# Shaping an antibody against a bacterial GIY-YIG protein

A single tryptophan, set in a helix, stood out among the lysines, glutamates and aliphatic side chains of our site. The target was a bacterial GIY-YIG domain-containing protein, and the binder was an antibody Fv.

The target sequence: MSIKLPYYVYFLQSIKHGSFYIGVTNNIERRIKEHNRGQSKSTVTKRPWELKKIEKFSSIEEAYQRERWLKRQKSRIIIEKIIEDKNNIGE

The starting antibody: VH: EVQLLQSGAELVRPGALVKLSCKASGFSFFNYHIHWVKQRPEQGLEWFGWIDPLSGSTIYDPKFQGKASITADTSSNTAYLQLSSLTSEDTAVYYCAGNNISYNYVGYWGQGTSVTVSS VL: DVLMTQTPLSLPVSLGDQASISCRSSQSLVILFNFTLLEWYLQKPGQSPKLLIYKVSNRFSGVPDRFSGSGSGTDFTLKISRVEAEDLGVYYCFQNTMLLSTFGGGTKLEIK

The two are predicted to dock like this:
Amino acid sequence: MSIKLPYYVYFLQSIKHGSFYIGVTNNIERRIKEHNRGQSKSTVTKRPWELKKIEKFSSIEEAYQRERWLKRQKSRIIIEKIIEDKNNIGE
Amino acid sequence: EVQLLQSGAELVRPGALVKLSCKASGFSFFNYHIHWVKQRPEQGLEWFGWIDPLSGSTIYDPKFQGKASITADTSSNTAYLQLSSLTSEDTAVYYCAGNNISYNYVGYWGQGTSVTVSS
Amino acid sequence: DVLMTQTPLSLPVSLGDQASISCRSSQSLVILFNFTLLEWYLQKPGQSPKLLIYKVSNRFSGVPDRFSGSGSGTDFTLKISRVEAEDLGVYYCFQNTMLLSTFGGGTKLEIK
């Protein structure tokens, strides 16, 4: 029996440019390699990319809903707060 | 300030149904997934499901499929666990726990609710 | 389900000893380097579990630096450099990497 994998919203930051990219996948390693190999038009010019954060979801629909919400915010500040790895009680 | 406050102990008969609550304060459910964990007397922790309160979507461990029903009410910041067809195997402490979506850890635990199924 | 096997089941120690607890998963938990969702918890008698370590090696807020986590793939370790009385209880590893999360069976840390 196969083990069912979650879907992820993932956050990349361009090492060279500092810009962010948000995407959805169920295979983080494969997708990051595709971006850094130039296999995605939206990310090819700002390579290389570094993975900064993931958010885990039970379905692709929920992950896409989160992705759309994040993109609608159009806010670098929101993205920066999400990728900040704070270890705070009472966030 | 972040707290998960669970409902009080339950003493019930076999075959009954019980609904446990888990109220969050100090944070919004929209940024959290809520896990439910079972611990039988003198036994280990057993994860059995989670809910995304925003969508209402749930995932259950197959061992608990049909036994457990997890729901959430975002207007009251409360998650619920309903257990049906209770047997002595369901005697346990049930915990709810908060998993911040962005930090990817289960950092906030309720105090647990004791359920005793007695014939 | 991914099976999480902890060893030992019981670990008697003297105060001040180093303790080492092992957790092995039935399949790889690698998402990408440093992004394995593997957690360690301590449950003291009569209390809720408390998070110690997340993402293999990150200490949760307020956790003393005598606790450290390491490992990758299928093999993970929690170390306590000098055991104190407050460290006694049952330790659980927990994988939150897969769609279905699972706990290890627990390791009871106790005074010999």

Every structure here was computed, and every gain, loss or tie was an estimate with no measurement behind it. H: and L: mark the antibody's heavy and light chains, each numbered sequentially, and residues without a prefix belong to the target. A script chose each substitution and applied it to the incumbent, the best design up to that point.

## 1. Light chain, position 35

Once leucine stood in place of L:Phe35, predicted affinity was about unchanged. From CDR-L1, the phenylalanine had lain across the target strand formed by Leu51, Lys52, Lys53 and Ile54. Leucine reached only Ile54, but new packing of H:Tyr103 against Lys86 may have compensated.

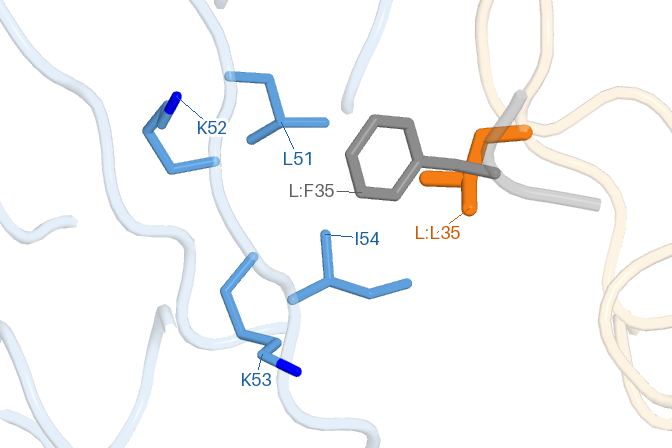
Leucine (orange) in place of L:Phe35 (gray), with target residues Leu51 to Ile54 in blue. Here and below, any dashes link polar atoms that lie close in one sampled model; the discussion ignores those that don't recur across predictions.

## 2. Light chain, position 35

The variant with tryptophan in place of L:Phe35 was expected to bind more strongly than the incumbent, and succeeded it. Tryptophan touched the same stretch, and its broader ring probably covered more of the strand, including the hydrocarbon stems of the lysines. Elsewhere, L:Phe60 settled against Asn87, while L:Lys55 lost both a salt bridge to Asp85 and an unfavorable approach to Lys53.

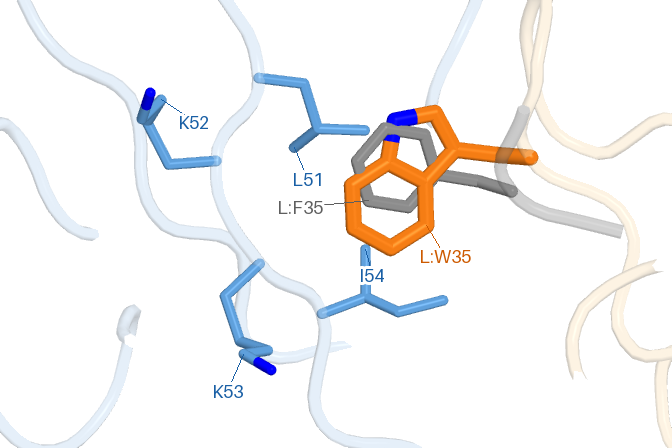
Tryptophan in place of L:Phe35, beside Leu51 to Ile54.

## 3. Heavy chain, position 108

Applied to the incumbent, histidine in place of H:Tyr108 was roughly neutral for modelled binding. This CDR-H3 position gave up its packing on Ile89, and L:Thr97 lost a backbone hydrogen bond to Tyr8. Apparently neither was essential.

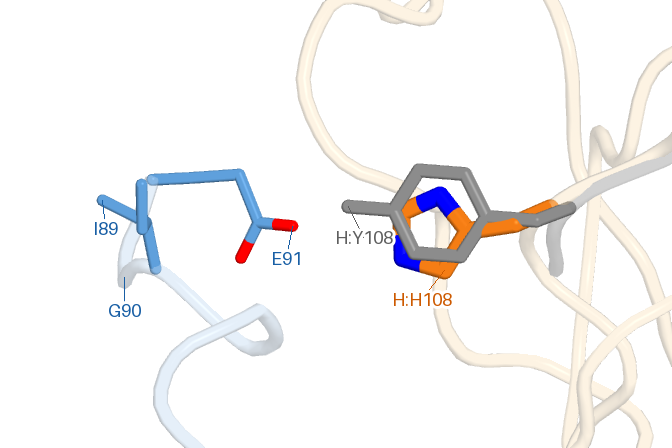
Histidine in place of H:Tyr108, near Ile89, Gly90 and Glu91.

## 4. Heavy chain, position 102

Next came asparagine in place of H:Ser102, and predicted affinity fell sharply. This CDR-H3 serine had hydrogen-bonded to Glu55 and, through its backbone, to Lys53. The variant could not be placed reliably on the target, so we could only infer that the larger amide fitted poorly where a small hydroxyl had served.

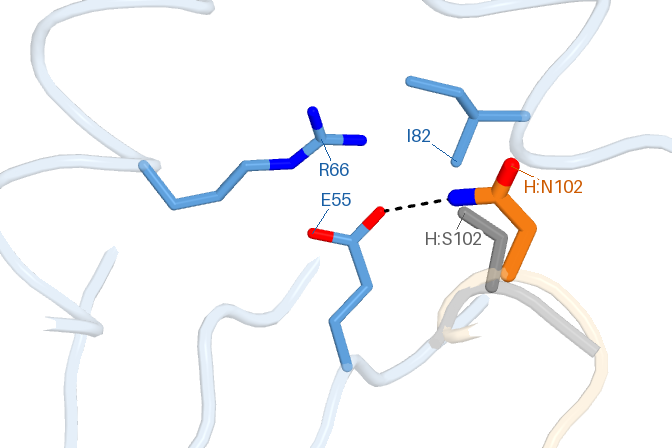
Asparagine in place of H:Ser102, with Glu55, Arg66 and Ile82.

## 5. Light chain, position 61

With tyrosine in place of L:Ser61, the binder's computed hold was much the same. The CDR-L2 serine had rested against Asn87, and tyrosine leaned on Ile89 instead, seemingly an even trade along one target loop.

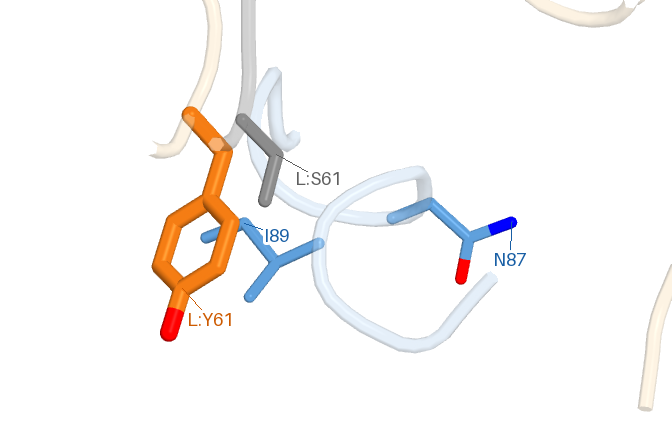
Tyrosine in place of L:Ser61, near Asn87 and Ile89.

## 6. Light chain, position 31

Valine in place of L:Ile31 rendered the binder less sticky in the model. The CDR-L1 isoleucine had packed against Tyr8 and Ile28, whereas valine, one carbon shorter, kept no lasting contact. Hydrogen bonds rearranged elsewhere, including a new one from H:Asn31 to Arg66, but these evidently did not repay the lost hydrophobic packing.

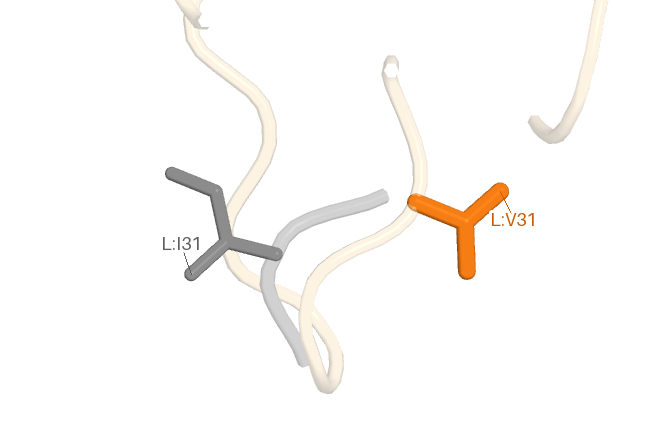
Valine in place of L:Ile31, with the old binder laid onto the new pose and no target residue near enough to draw.

## 7. Light chain, position 96

Once tyrosine stood in place of L:Asn96, predicted affinity was far lower. This CDR-L3 asparagine had held Lys56 through both backbone and side chain, and tyrosine kept only the backbone hydrogen bond. The missing amide and the ring's bulk may both have mattered. L:Ser61 also came away from Asn87.

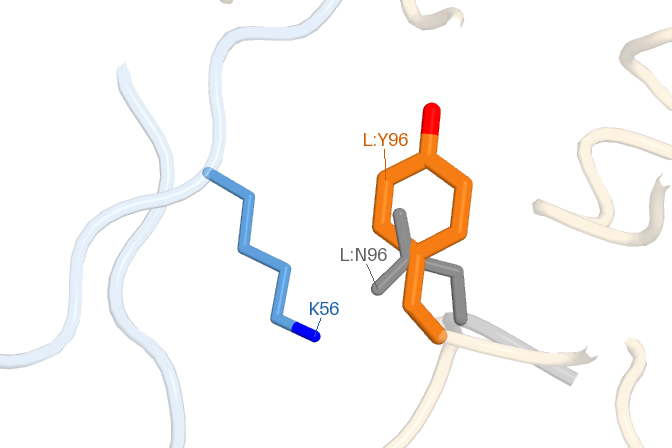
Tyrosine in place of L:Asn96, beside Lys56.

## 8. Light chain, position 61

The variant with lysine in place of L:Ser61 was expected to bind on par with the incumbent. Lysine only grazed Asn87, where serine had packed. Taken with the tyrosine result, this suggested a tolerant position.

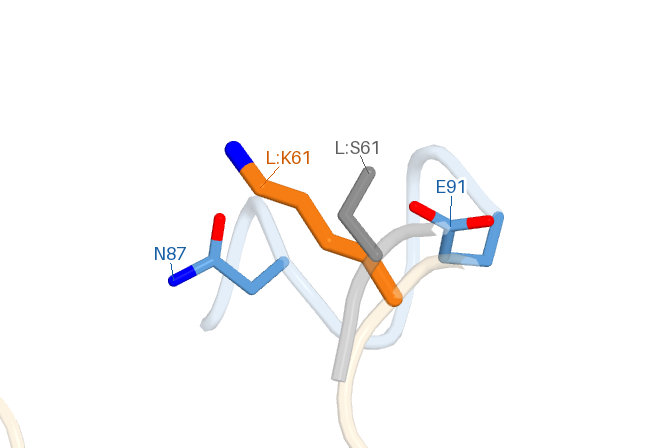
Lysine in place of L:Ser61, near Asn87 and Glu91.

## 9. Heavy chain, position 103

Arginine in place of H:Tyr103 favored modelled binding, and this design became the incumbent. The CDR-H3 tyrosine had packed on Lys86, whereas arginine hydrogen-bonded to the backbone of Lys81 and Ile82. Carbonyls near a helix end make good partners for a guanidinium group, which probably outweighed the nearby positive charge of Lys53.

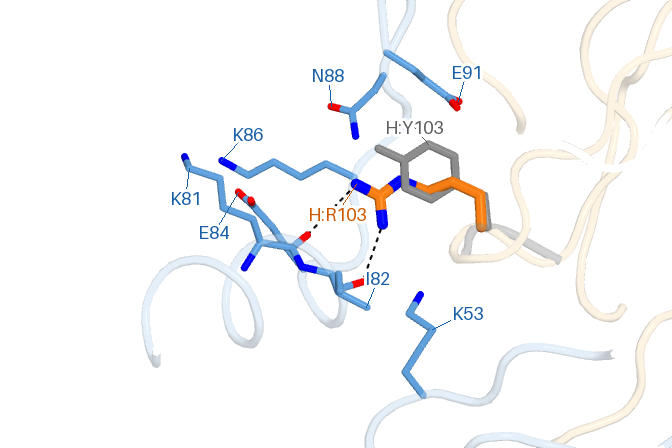
Arginine in place of H:Tyr103, with Lys53, Lys81, Ile82 and Lys86 among the residues drawn.

## 10. Light chain, position 35

The binder then received aspartate in place of L:Trp35, and its predicted affinity fell steeply. No trustworthy pose emerged. Despite the neighboring lysines, a short carboxylate presumably could not replace a ring spread over Leu51 to Ile54.

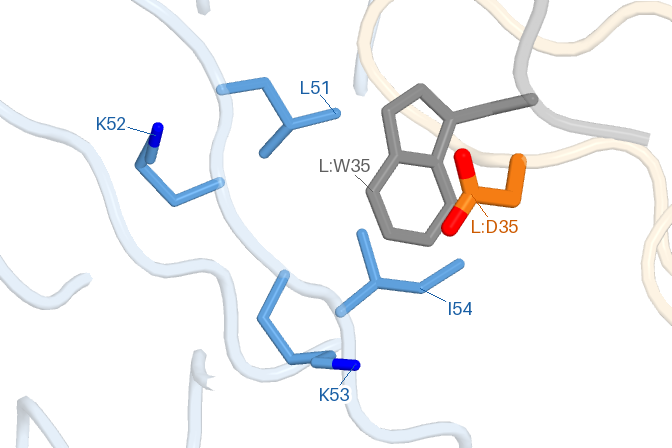
Aspartate in place of L:Trp35, laid onto the earlier design's pose beside Leu51 to Ile54.

## 11. Heavy chain, position 54

With alanine in place of H:Leu54, the computed hold was essentially unchanged. Neither side chain at this CDR-H2 position kept a stable target contact, so there was probably little to lose.

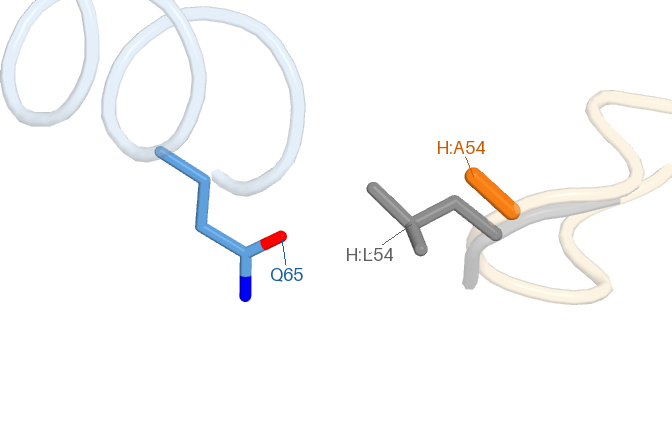
Alanine in place of H:Leu54, near Gln65.

## 12. Light chain, position 35

Leucine in place of L:Trp35 left the binder less sticky in the model. Packing again shrank to Ile54 alone, while H:Arg103 exchanged its hydrogen bond to Lys81 for a salt bridge with Asp85. The result fitted the earlier trials, in which leucine had matched phenylalanine and tryptophan had surpassed it.

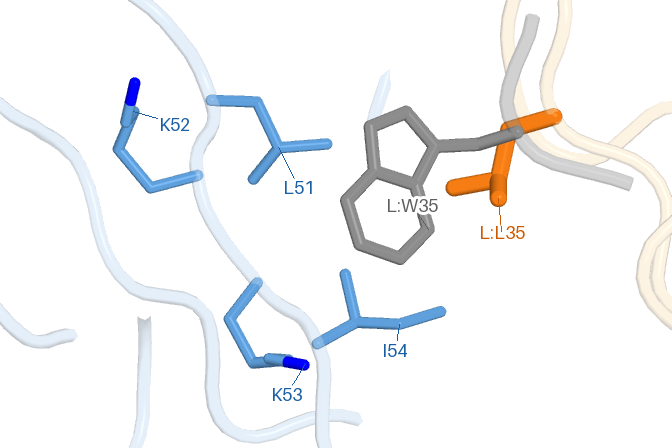
Leucine in place of L:Trp35, beside Leu51 to Ile54.

## 13. Light chain, position 35

Once methionine stood in place of L:Trp35, predicted affinity was much lower. It too reached only Ile54, and H:Ser55 and H:Ser57 lost contacts with Glu62 and Ser58, respectively. Reduced strand coverage probably contributed, though the contacts did not clearly explain why methionine fared worse than leucine.

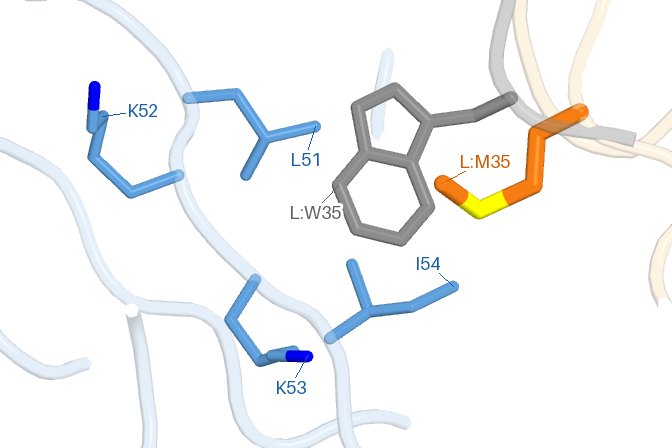
Methionine in place of L:Trp35, beside Leu51 to Ile54.

## 14. Heavy chain, position 52

The variant with asparagine in place of H:Asp52 was expected to outbind the incumbent, and took over. The CDR-H2 aspartate had sat close to Glu62, acid against acid. Asparagine, similar in shape but neutral, packed against that glutamate and hydrogen-bonded to it, likely turning repulsion into attraction. Elsewhere, H:Arg103 gained a hydrogen bond to the Lys86 backbone and L:Tyr54 one to Asp85, while H:Ser57 lost its bond to Ser58.

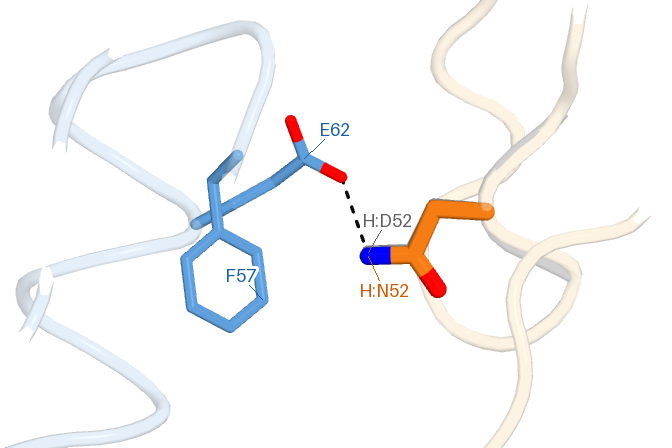
Asparagine in place of H:Asp52, with Phe57 and Glu62.

## 15. Light chain, position 30

Applied to the incumbent, histidine in place of L:Val30 was about neutral for modelled binding. The CDR-L1 valine had made no persistent contact, whereas histidine packed on Glu29 and hydrogen-bonded to it. The cost of displacing water from these polar groups may have cancelled the gain.

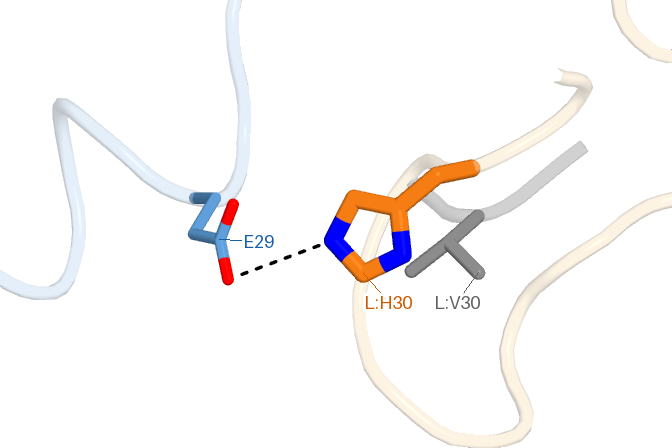
Histidine in place of L:Val30, beside Glu29.

## 16. Heavy chain, position 57

The binder was modified with asparagine in place of H:Ser57, and its predicted affinity held steady. The CDR-H2 serine had only brushed Ser58, Ser59 and Glu62. Asparagine hydrogen-bonded to Ser59 and Glu62, and H:Tyr108 packed on Ile89, but the contacts did not explain the lack of benefit.

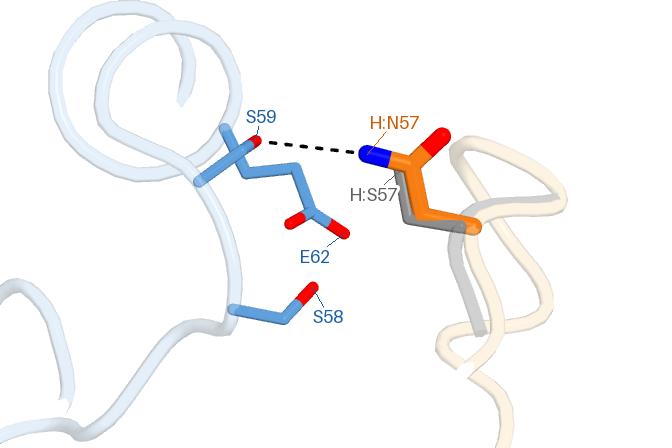
Asparagine in place of H:Ser57, with Ser58, Ser59 and Glu62.

## What the target asked for

The best design was that of trial 14, which carried L:Trp35, H:Arg103 and H:Asn52. It was predicted to bind far better than the start, through a confidently modelled interface.

Its sequence: VH: EVQLLQSGAELVRPGALVKLSCKASGFSFFNYHIHWVKQRPEQGLEWFGWINPLSGSTIYDPKFQGKASITADTSSNTAYLQLSSLTSEDTAVYYCAGNNISRNYVGYWGQGTSVTVSS VL: DVLMTQTPLSLPVSLGDQASISCRSSQSLVILFNWTLLEWYLQKPGQSPKLLIYKVSNRFSGVPDRFSGSGSGTDFTLKISRVEAEDLGVYYCFQNTMLLSTFGGGTKLEIK

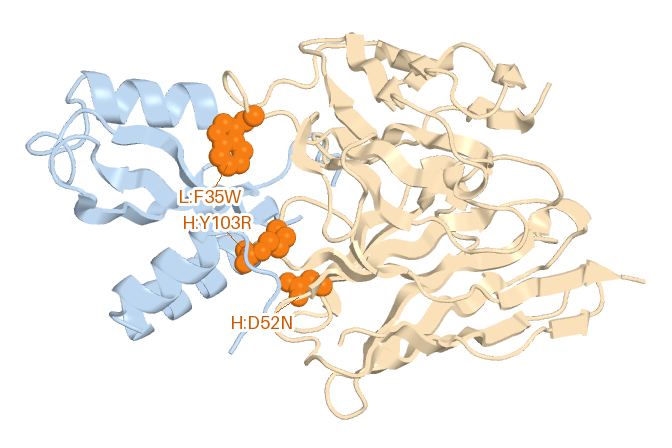
The final complex, with the target pale blue, the binder pale orange and the side chains that differ from the start as orange spheres.

The predictions favored a broad aromatic, L:Trp35, across Leu51 to Ile54, and the full reach of L:Ile31 toward Ile28. They favored a small hydroxyl, H:Ser102, at Glu55, and neutral amides, L:Asn96 and H:Asn52, at Lys56 and Glu62. H:Arg103 suited the backbone carbonyls of Lys81, Ile82 and Lys86.

Untested supporting contacts included H:His33 and H:Ile101 on Phe57, L:Leu32 on Ile28 and Leu51, L:Leu99 on Lys4 and Pro6, and H:Phe30 on Trp69, the tryptophan we began with. Heavy positions 54, 57 and 108 and light positions 30 and 61 tolerated the substitutions tried, without gain.

The predictions argued against an acid facing Glu62, a shorter side chain at light position 31, and added bulk at heavy position 102 or light position 96. At light position 35, they disfavored giving up tryptophan for any smaller side chain tried, especially aspartate or methionine.